Scientist: The target is dihydroneopterin triphosphate 2'-epimerase: MAQPAAIIRIKNLRLRTFIGIKEEEINNRQDIVINVTIHYPADKARTSEDINDALNYRTVTKNIIQHVENNRFSLLEKLTQDVLDIAREHHWVTYAEVEIDKLHALRYADSVSMTLSWQR

The starting binder is a nanobody: QVKLQQSGGGLVQPGGSLRLSCAASESIFSESLMGWYRQAPGNQRELVATINTSGITFYADSVKGRFTISRDNAKNTVYLQMNNLEPGDTAVYYCNLKYVDDDLNYYEYWGQGTQVTVSS

Where does it sit?

Colleague: On a mostly helical surface rich in polar and charged side chains. All structures and binding changes here are computed predictions, not laboratory measurements. Numbering runs sequentially along each chain, not by an antibody scheme.

Scientist: In the binder's CDR2, N52 hydrogen-bonds to target H67, and S54 to target E89. True or false: N52S with S54N favors predicted binding over the start.

Colleague: False; the pair strongly disfavors it. No reliable pose emerges, and the two changes' effects cannot be separated.

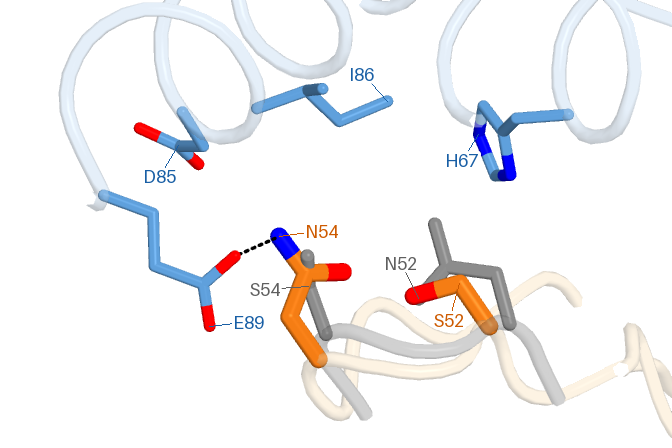
N52S and S54N near target H67 and E89, with old side chains gray, new ones orange and target residues blue. In every panel, a dashed line is a polar contact in that particular model; the discussion ignores those that don't recur across predictions.

Scientist: Binder F58, in CDR2, rests against target H67, N71 and F73. Verdict on F58L?

Colleague: Predicted to be very detrimental, with the binder's placement uncertain. Leucine may be too small to replace the ring.

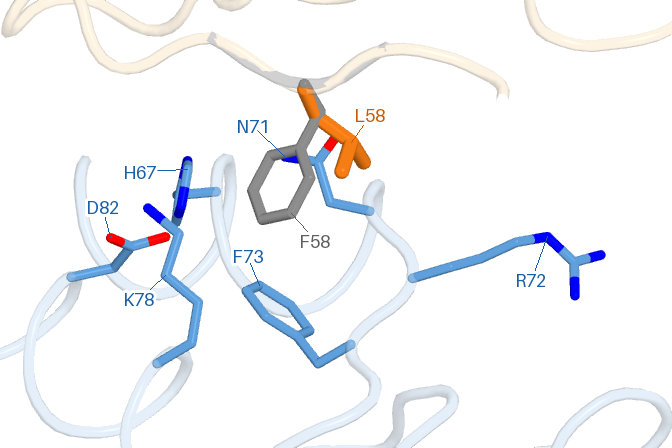
F58L overlaid on the earlier pose, near target H67, N71 and F73.

Scientist: CDR2's T50 hydrogen-bonds to target N71. Choose a label for T50V: beneficial, detrimental or neutral.

Colleague: Strongly detrimental in the prediction, with no dependable pose. Valine is similar in size, so the missing hydroxyl probably matters.

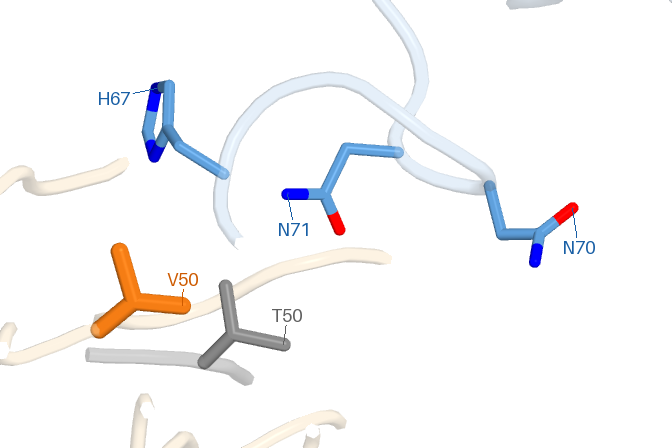
T50V near target H67, N70 and N71.

Scientist: CDR3's V100 touches target K62 and Q66, with a backbone hydrogen bond to the latter. What does V100N, together with N52S at the contact with target H67, do to affinity?

Colleague: It sharply reduces predicted affinity and leaves the pose unresolved. Either change could be responsible.

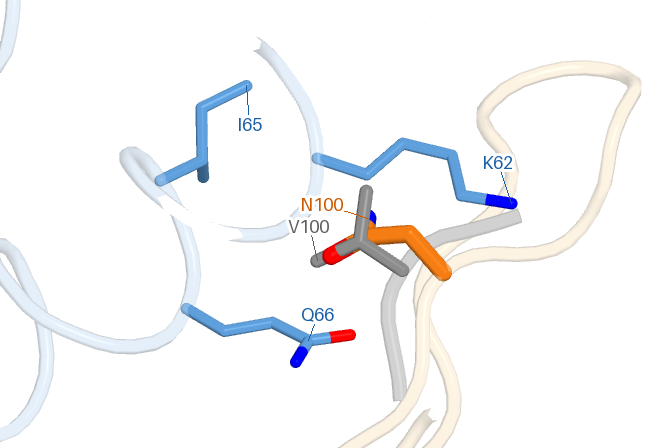
V100N overlaid on the earlier pose, near target K62, I65 and Q66.

Scientist: CDR3's D102 makes a salt bridge with target K62 and a backbone hydrogen bond to target R58. True or false: D102N favors predicted binding.

Colleague: False; it does far worse than the start, with no trustworthy pose. Asparagine keeps the shape, which points to the lost charge.

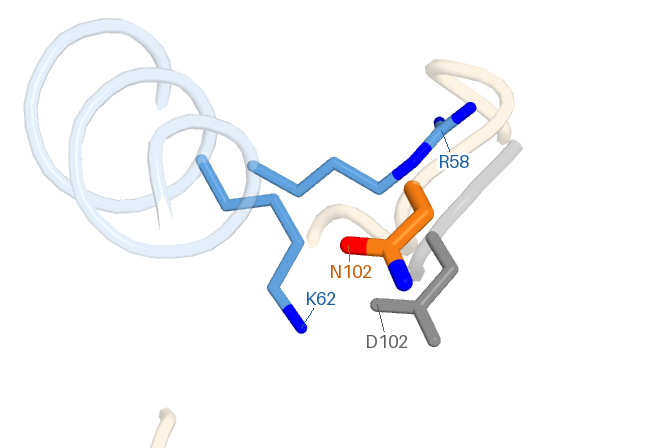
D102N overlaid on the earlier pose, near target R58 and K62.

Scientist: CDR2's I56 lies against target H67 and D82. Verdict on I56T?

Colleague: Predicted to be beneficial, making this the best design so far. The pose shifts: binder T56 and N52 hydrogen-bond to target E89, S54 bonds to target N63, and F58 meets target D82. Binder E31 loses its salt bridge to target K62, L33 its contact with target N70, and T50 its bond to target N71. A hydroxyl probably suits this acidic patch better than a hydrocarbon.

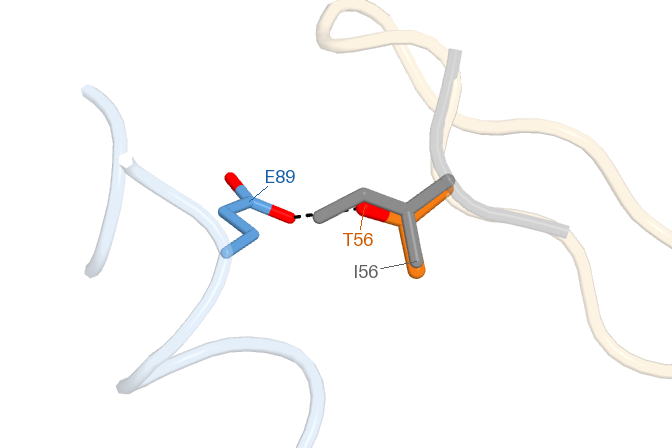
I56T near target E89, with the old binder overlaid on the new pose.

Scientist: With I56T carried forward, CDR3's K98 only grazes target Q66 and N71. Is K98F beneficial, detrimental or neutral?

Colleague: Very detrimental, as modelled, with no clear placement. A rigid ring may fit poorly among these polar groups.

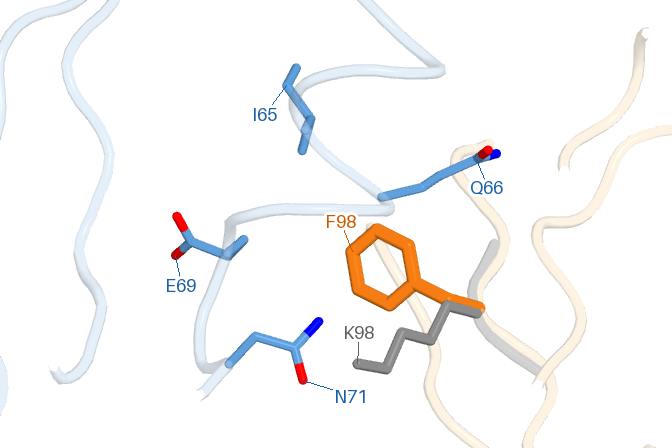
K98F overlaid on the earlier pose, near target Q66 and N71.

Scientist: CDR3's Y106 leans on target E69. What does Y106R do to affinity?

Colleague: Predicted affinity falls steeply. Arginine forms a salt bridge with target E69 and touches target I65, but the pose shifts. Binder E31, L33 and K98 gain contacts, while E31, N52 and T53 lose hydrogen bonds, which may outweigh the gains.

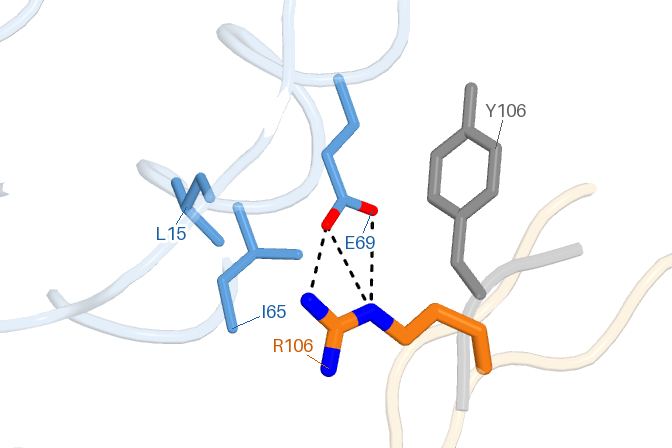
Y106R near target I65 and E69.

Scientist: Binder F58 now covers target H67, D82, D85 and I86. True or false: F58N favors predicted binding.

Colleague: False, by a wide margin. Asparagine merely brushes target H67 and K78, suggesting that the ring's broad packing matters.

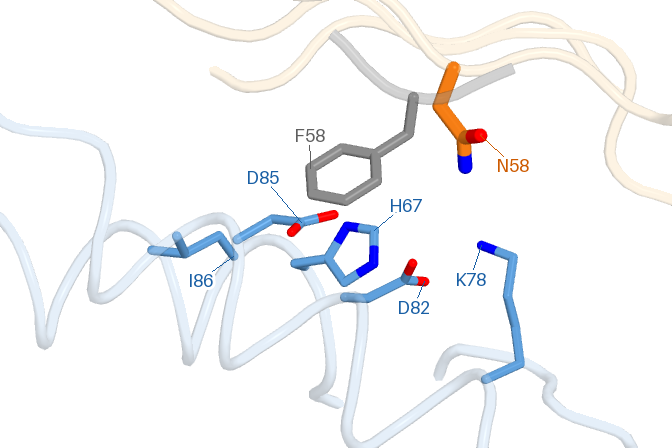
F58N near target H67, K78, D82, D85 and I86.

Scientist: Verdict on D102W, replacing the aspartate that bonds to target R58 and K62?

Colleague: Detrimental in the prediction. Tryptophan rests on target R58, and binder V100 gains a backbone hydrogen bond to target K62, but these apparently cannot replace the salt bridge.

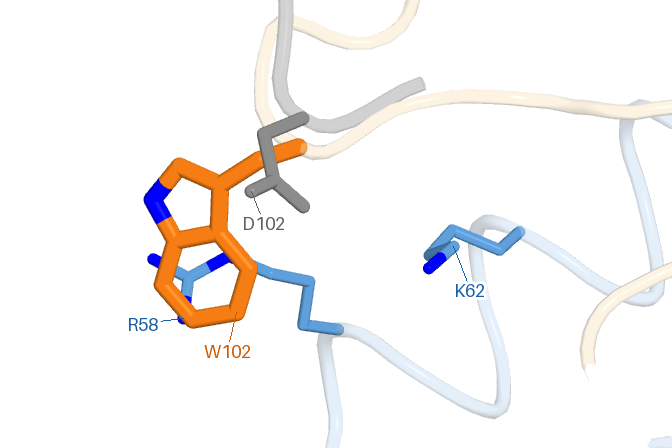
D102W near target R58 and K62.

Scientist: Choose a label for K98H, where lysine skims target Q66 and N71.

Colleague: Predicted to be detrimental. Histidine contacts target Q66 and N70, and binder L33, Y37 and N96 also gain contacts with N70. Those additions do not explain the decline.

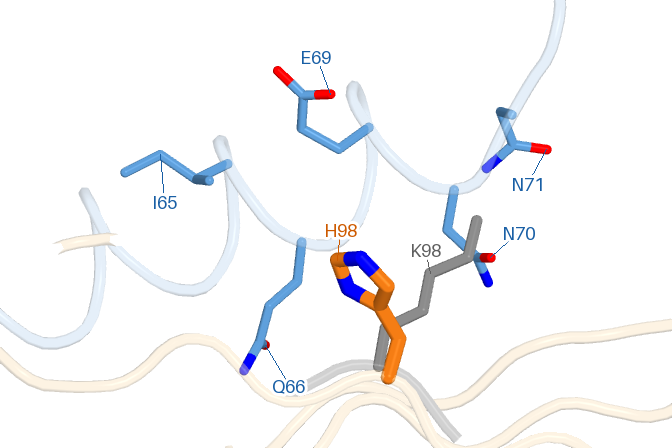
K98H near target Q66, N70 and N71.

Scientist: Binder N52 now touches target N63 and hydrogen-bonds to target E89. What does N52S alone do to affinity?

Colleague: It greatly reduces predicted affinity, leaving no reliable pose. Serine may be too short to reach both partners, and this change could account for the earlier pairs containing it.

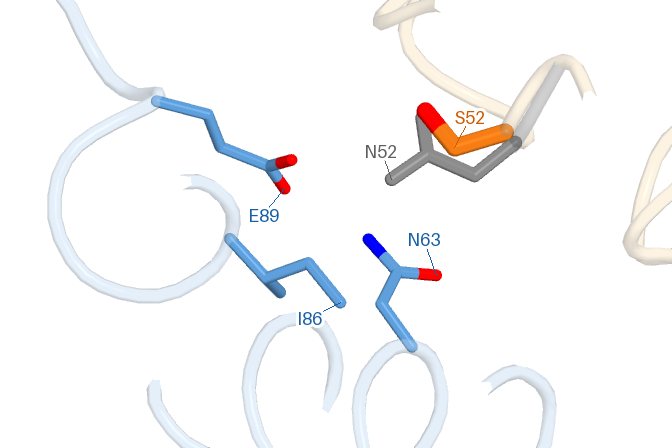
N52S overlaid on the earlier pose, near target N63 and E89.

Scientist: CDR1's L33 touches target Q66, while binder V100 sits against target K62, I65 and Q66. True or false: L33T with V100D favors predicted binding.

Colleague: False; it strongly disfavors it, and the placement is uncertain. Burying a charge where valine packs could be costly, but neither change is isolated.

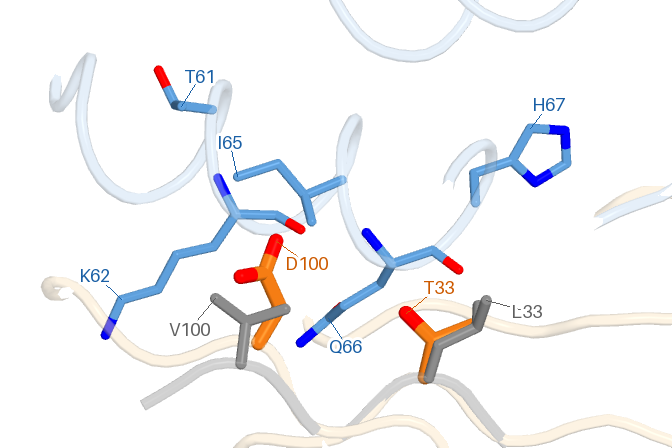
L33T and V100D overlaid on the earlier pose, near target K62, I65 and Q66.

Scientist: Verdict on F58L with Y106E, replacing the rings on the target's H67 patch and E69, respectively?

Colleague: Very detrimental, as computed, with no dependable pose. Glutamate might repel target E69, though F58L alone already does badly in the starting design.

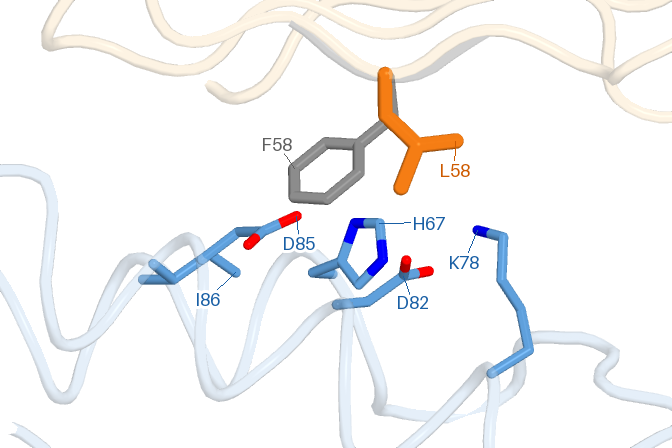
F58L overlaid on the earlier pose, near target H67, D82, D85 and I86.

Scientist: Is L33H, at the leucine touching target Q66, beneficial, detrimental or neutral?

Colleague: Predicted to be strongly detrimental. The pose is unresolved, so crowding by the ring is only a guess.

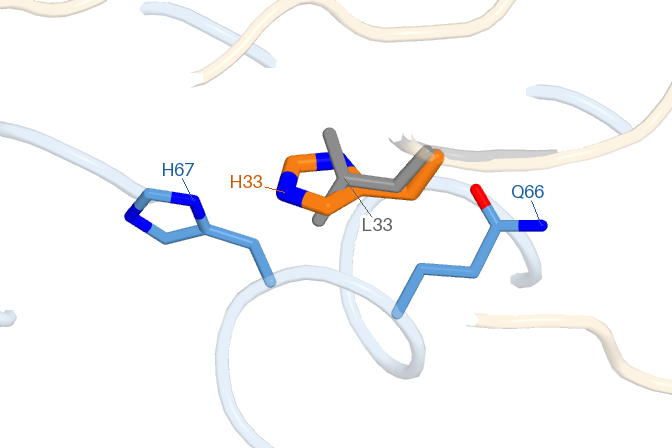
L33H overlaid on the earlier pose, near target Q66 and H67.

Scientist: F58Y adds a hydroxyl to the ring covering target H67, D82, D85 and I86. What happens to affinity?

Colleague: Predicted affinity drops sharply. Tyrosine only grazes target K78. Binder L104 gains contact with target T61, but T53 and S54 lose their bonds to target N63. The patch may have no room for the hydroxyl.

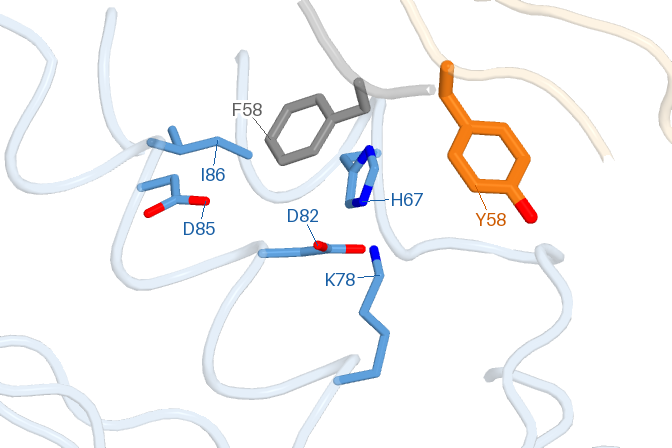
F58Y near target H67, K78, D82, D85 and I86.

Scientist: CDR3's L104 touches target I65. True or false: L104F favors predicted binding.

Colleague: True, and it joins I56T in the best design so far. Phenylalanine contacts target R58, T61, K62 and I65. The larger ring probably makes better use of their side chains' nonpolar portions.

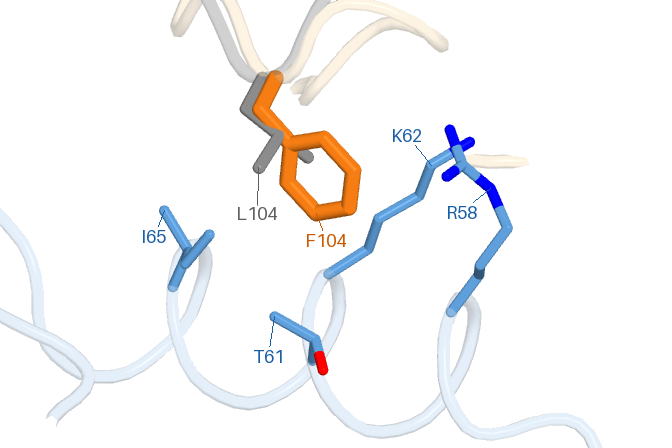
L104F near target R58, T61, K62 and I65.

Scientist: Binder L33 rests on target Q66, and CDR2's T53 hydrogen-bonds to target N63. Verdict on L33N with T53S?

Colleague: Beneficial in the prediction, so both carry forward. Each keeps its contact, and binder N52 gains packing against target N63. Less hydrocarbon may suit this polar surface, but neither change can take the credit alone.

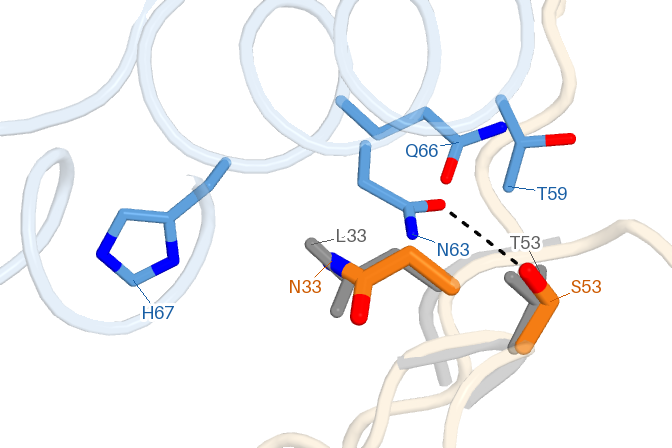
L33N and T53S near target N63 and Q66.

Scientist: In this design, binder K98 presses against target Q66. Choose a label for K98F here.

Colleague: Predicted to be very detrimental, again without a clear pose. Taken with the histidine variant, this suggests that the position prefers lysine's flexibility or charge to a ring.

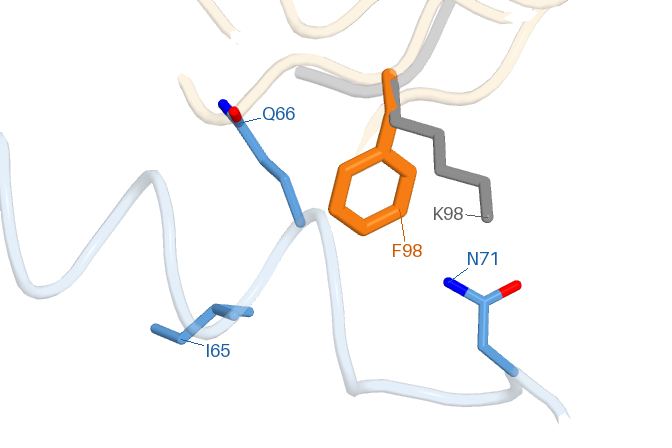
K98F overlaid on the earlier pose, near target I65, Q66 and N71.

Scientist: Which design is best overall?

Colleague: The one carrying L33N, T53S, I56T and L104F, which is predicted to do far better than the start and has a confidently modelled interface: QVKLQQSGGGLVQPGGSLRLSCAASESIFSESNMGWYRQAPGNQRELVATINSSGTTFYADSVKGRFTISRDNAKNTVYLQMNNLEPGDTAVYYCNLKYVDDDFNYYEYWGQGTQVTVSS

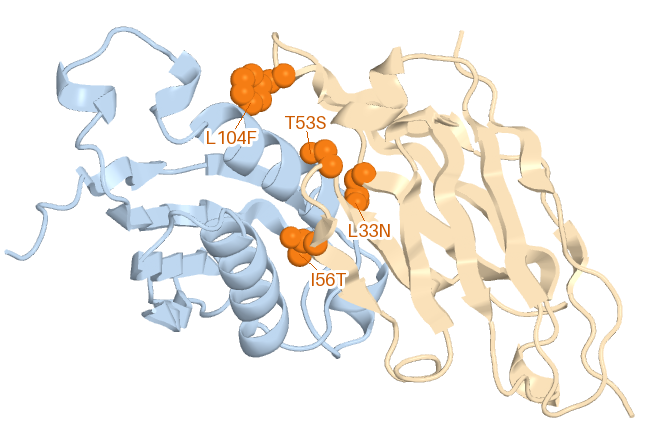
The final complex, with the target pale blue, the binder pale orange and side chains differing from the start as orange spheres.

Scientist: What does this target want from a binder?

Colleague: The predictions favor small polar side chains in CDR2, where N52, S53, S54 and T56 form hydrogen bonds around target N63 and E89. They also favor two phenylalanines: binder F58 against target H67, D82, D85 and I86, and binder F104 along the target helix from R58 to I65. Binder D102 supplies a negative charge for target K62, V100 packs alongside, and N33 and K98 meet target Q66.

They disfavor shortening binder N52, removing D102's charge, putting the tested rings at 33 or 98, and replacing F58, even with tyrosine. Extra contacts alone do not guarantee better predicted binding, especially when CDR2's hydrogen bonds are lost in exchange.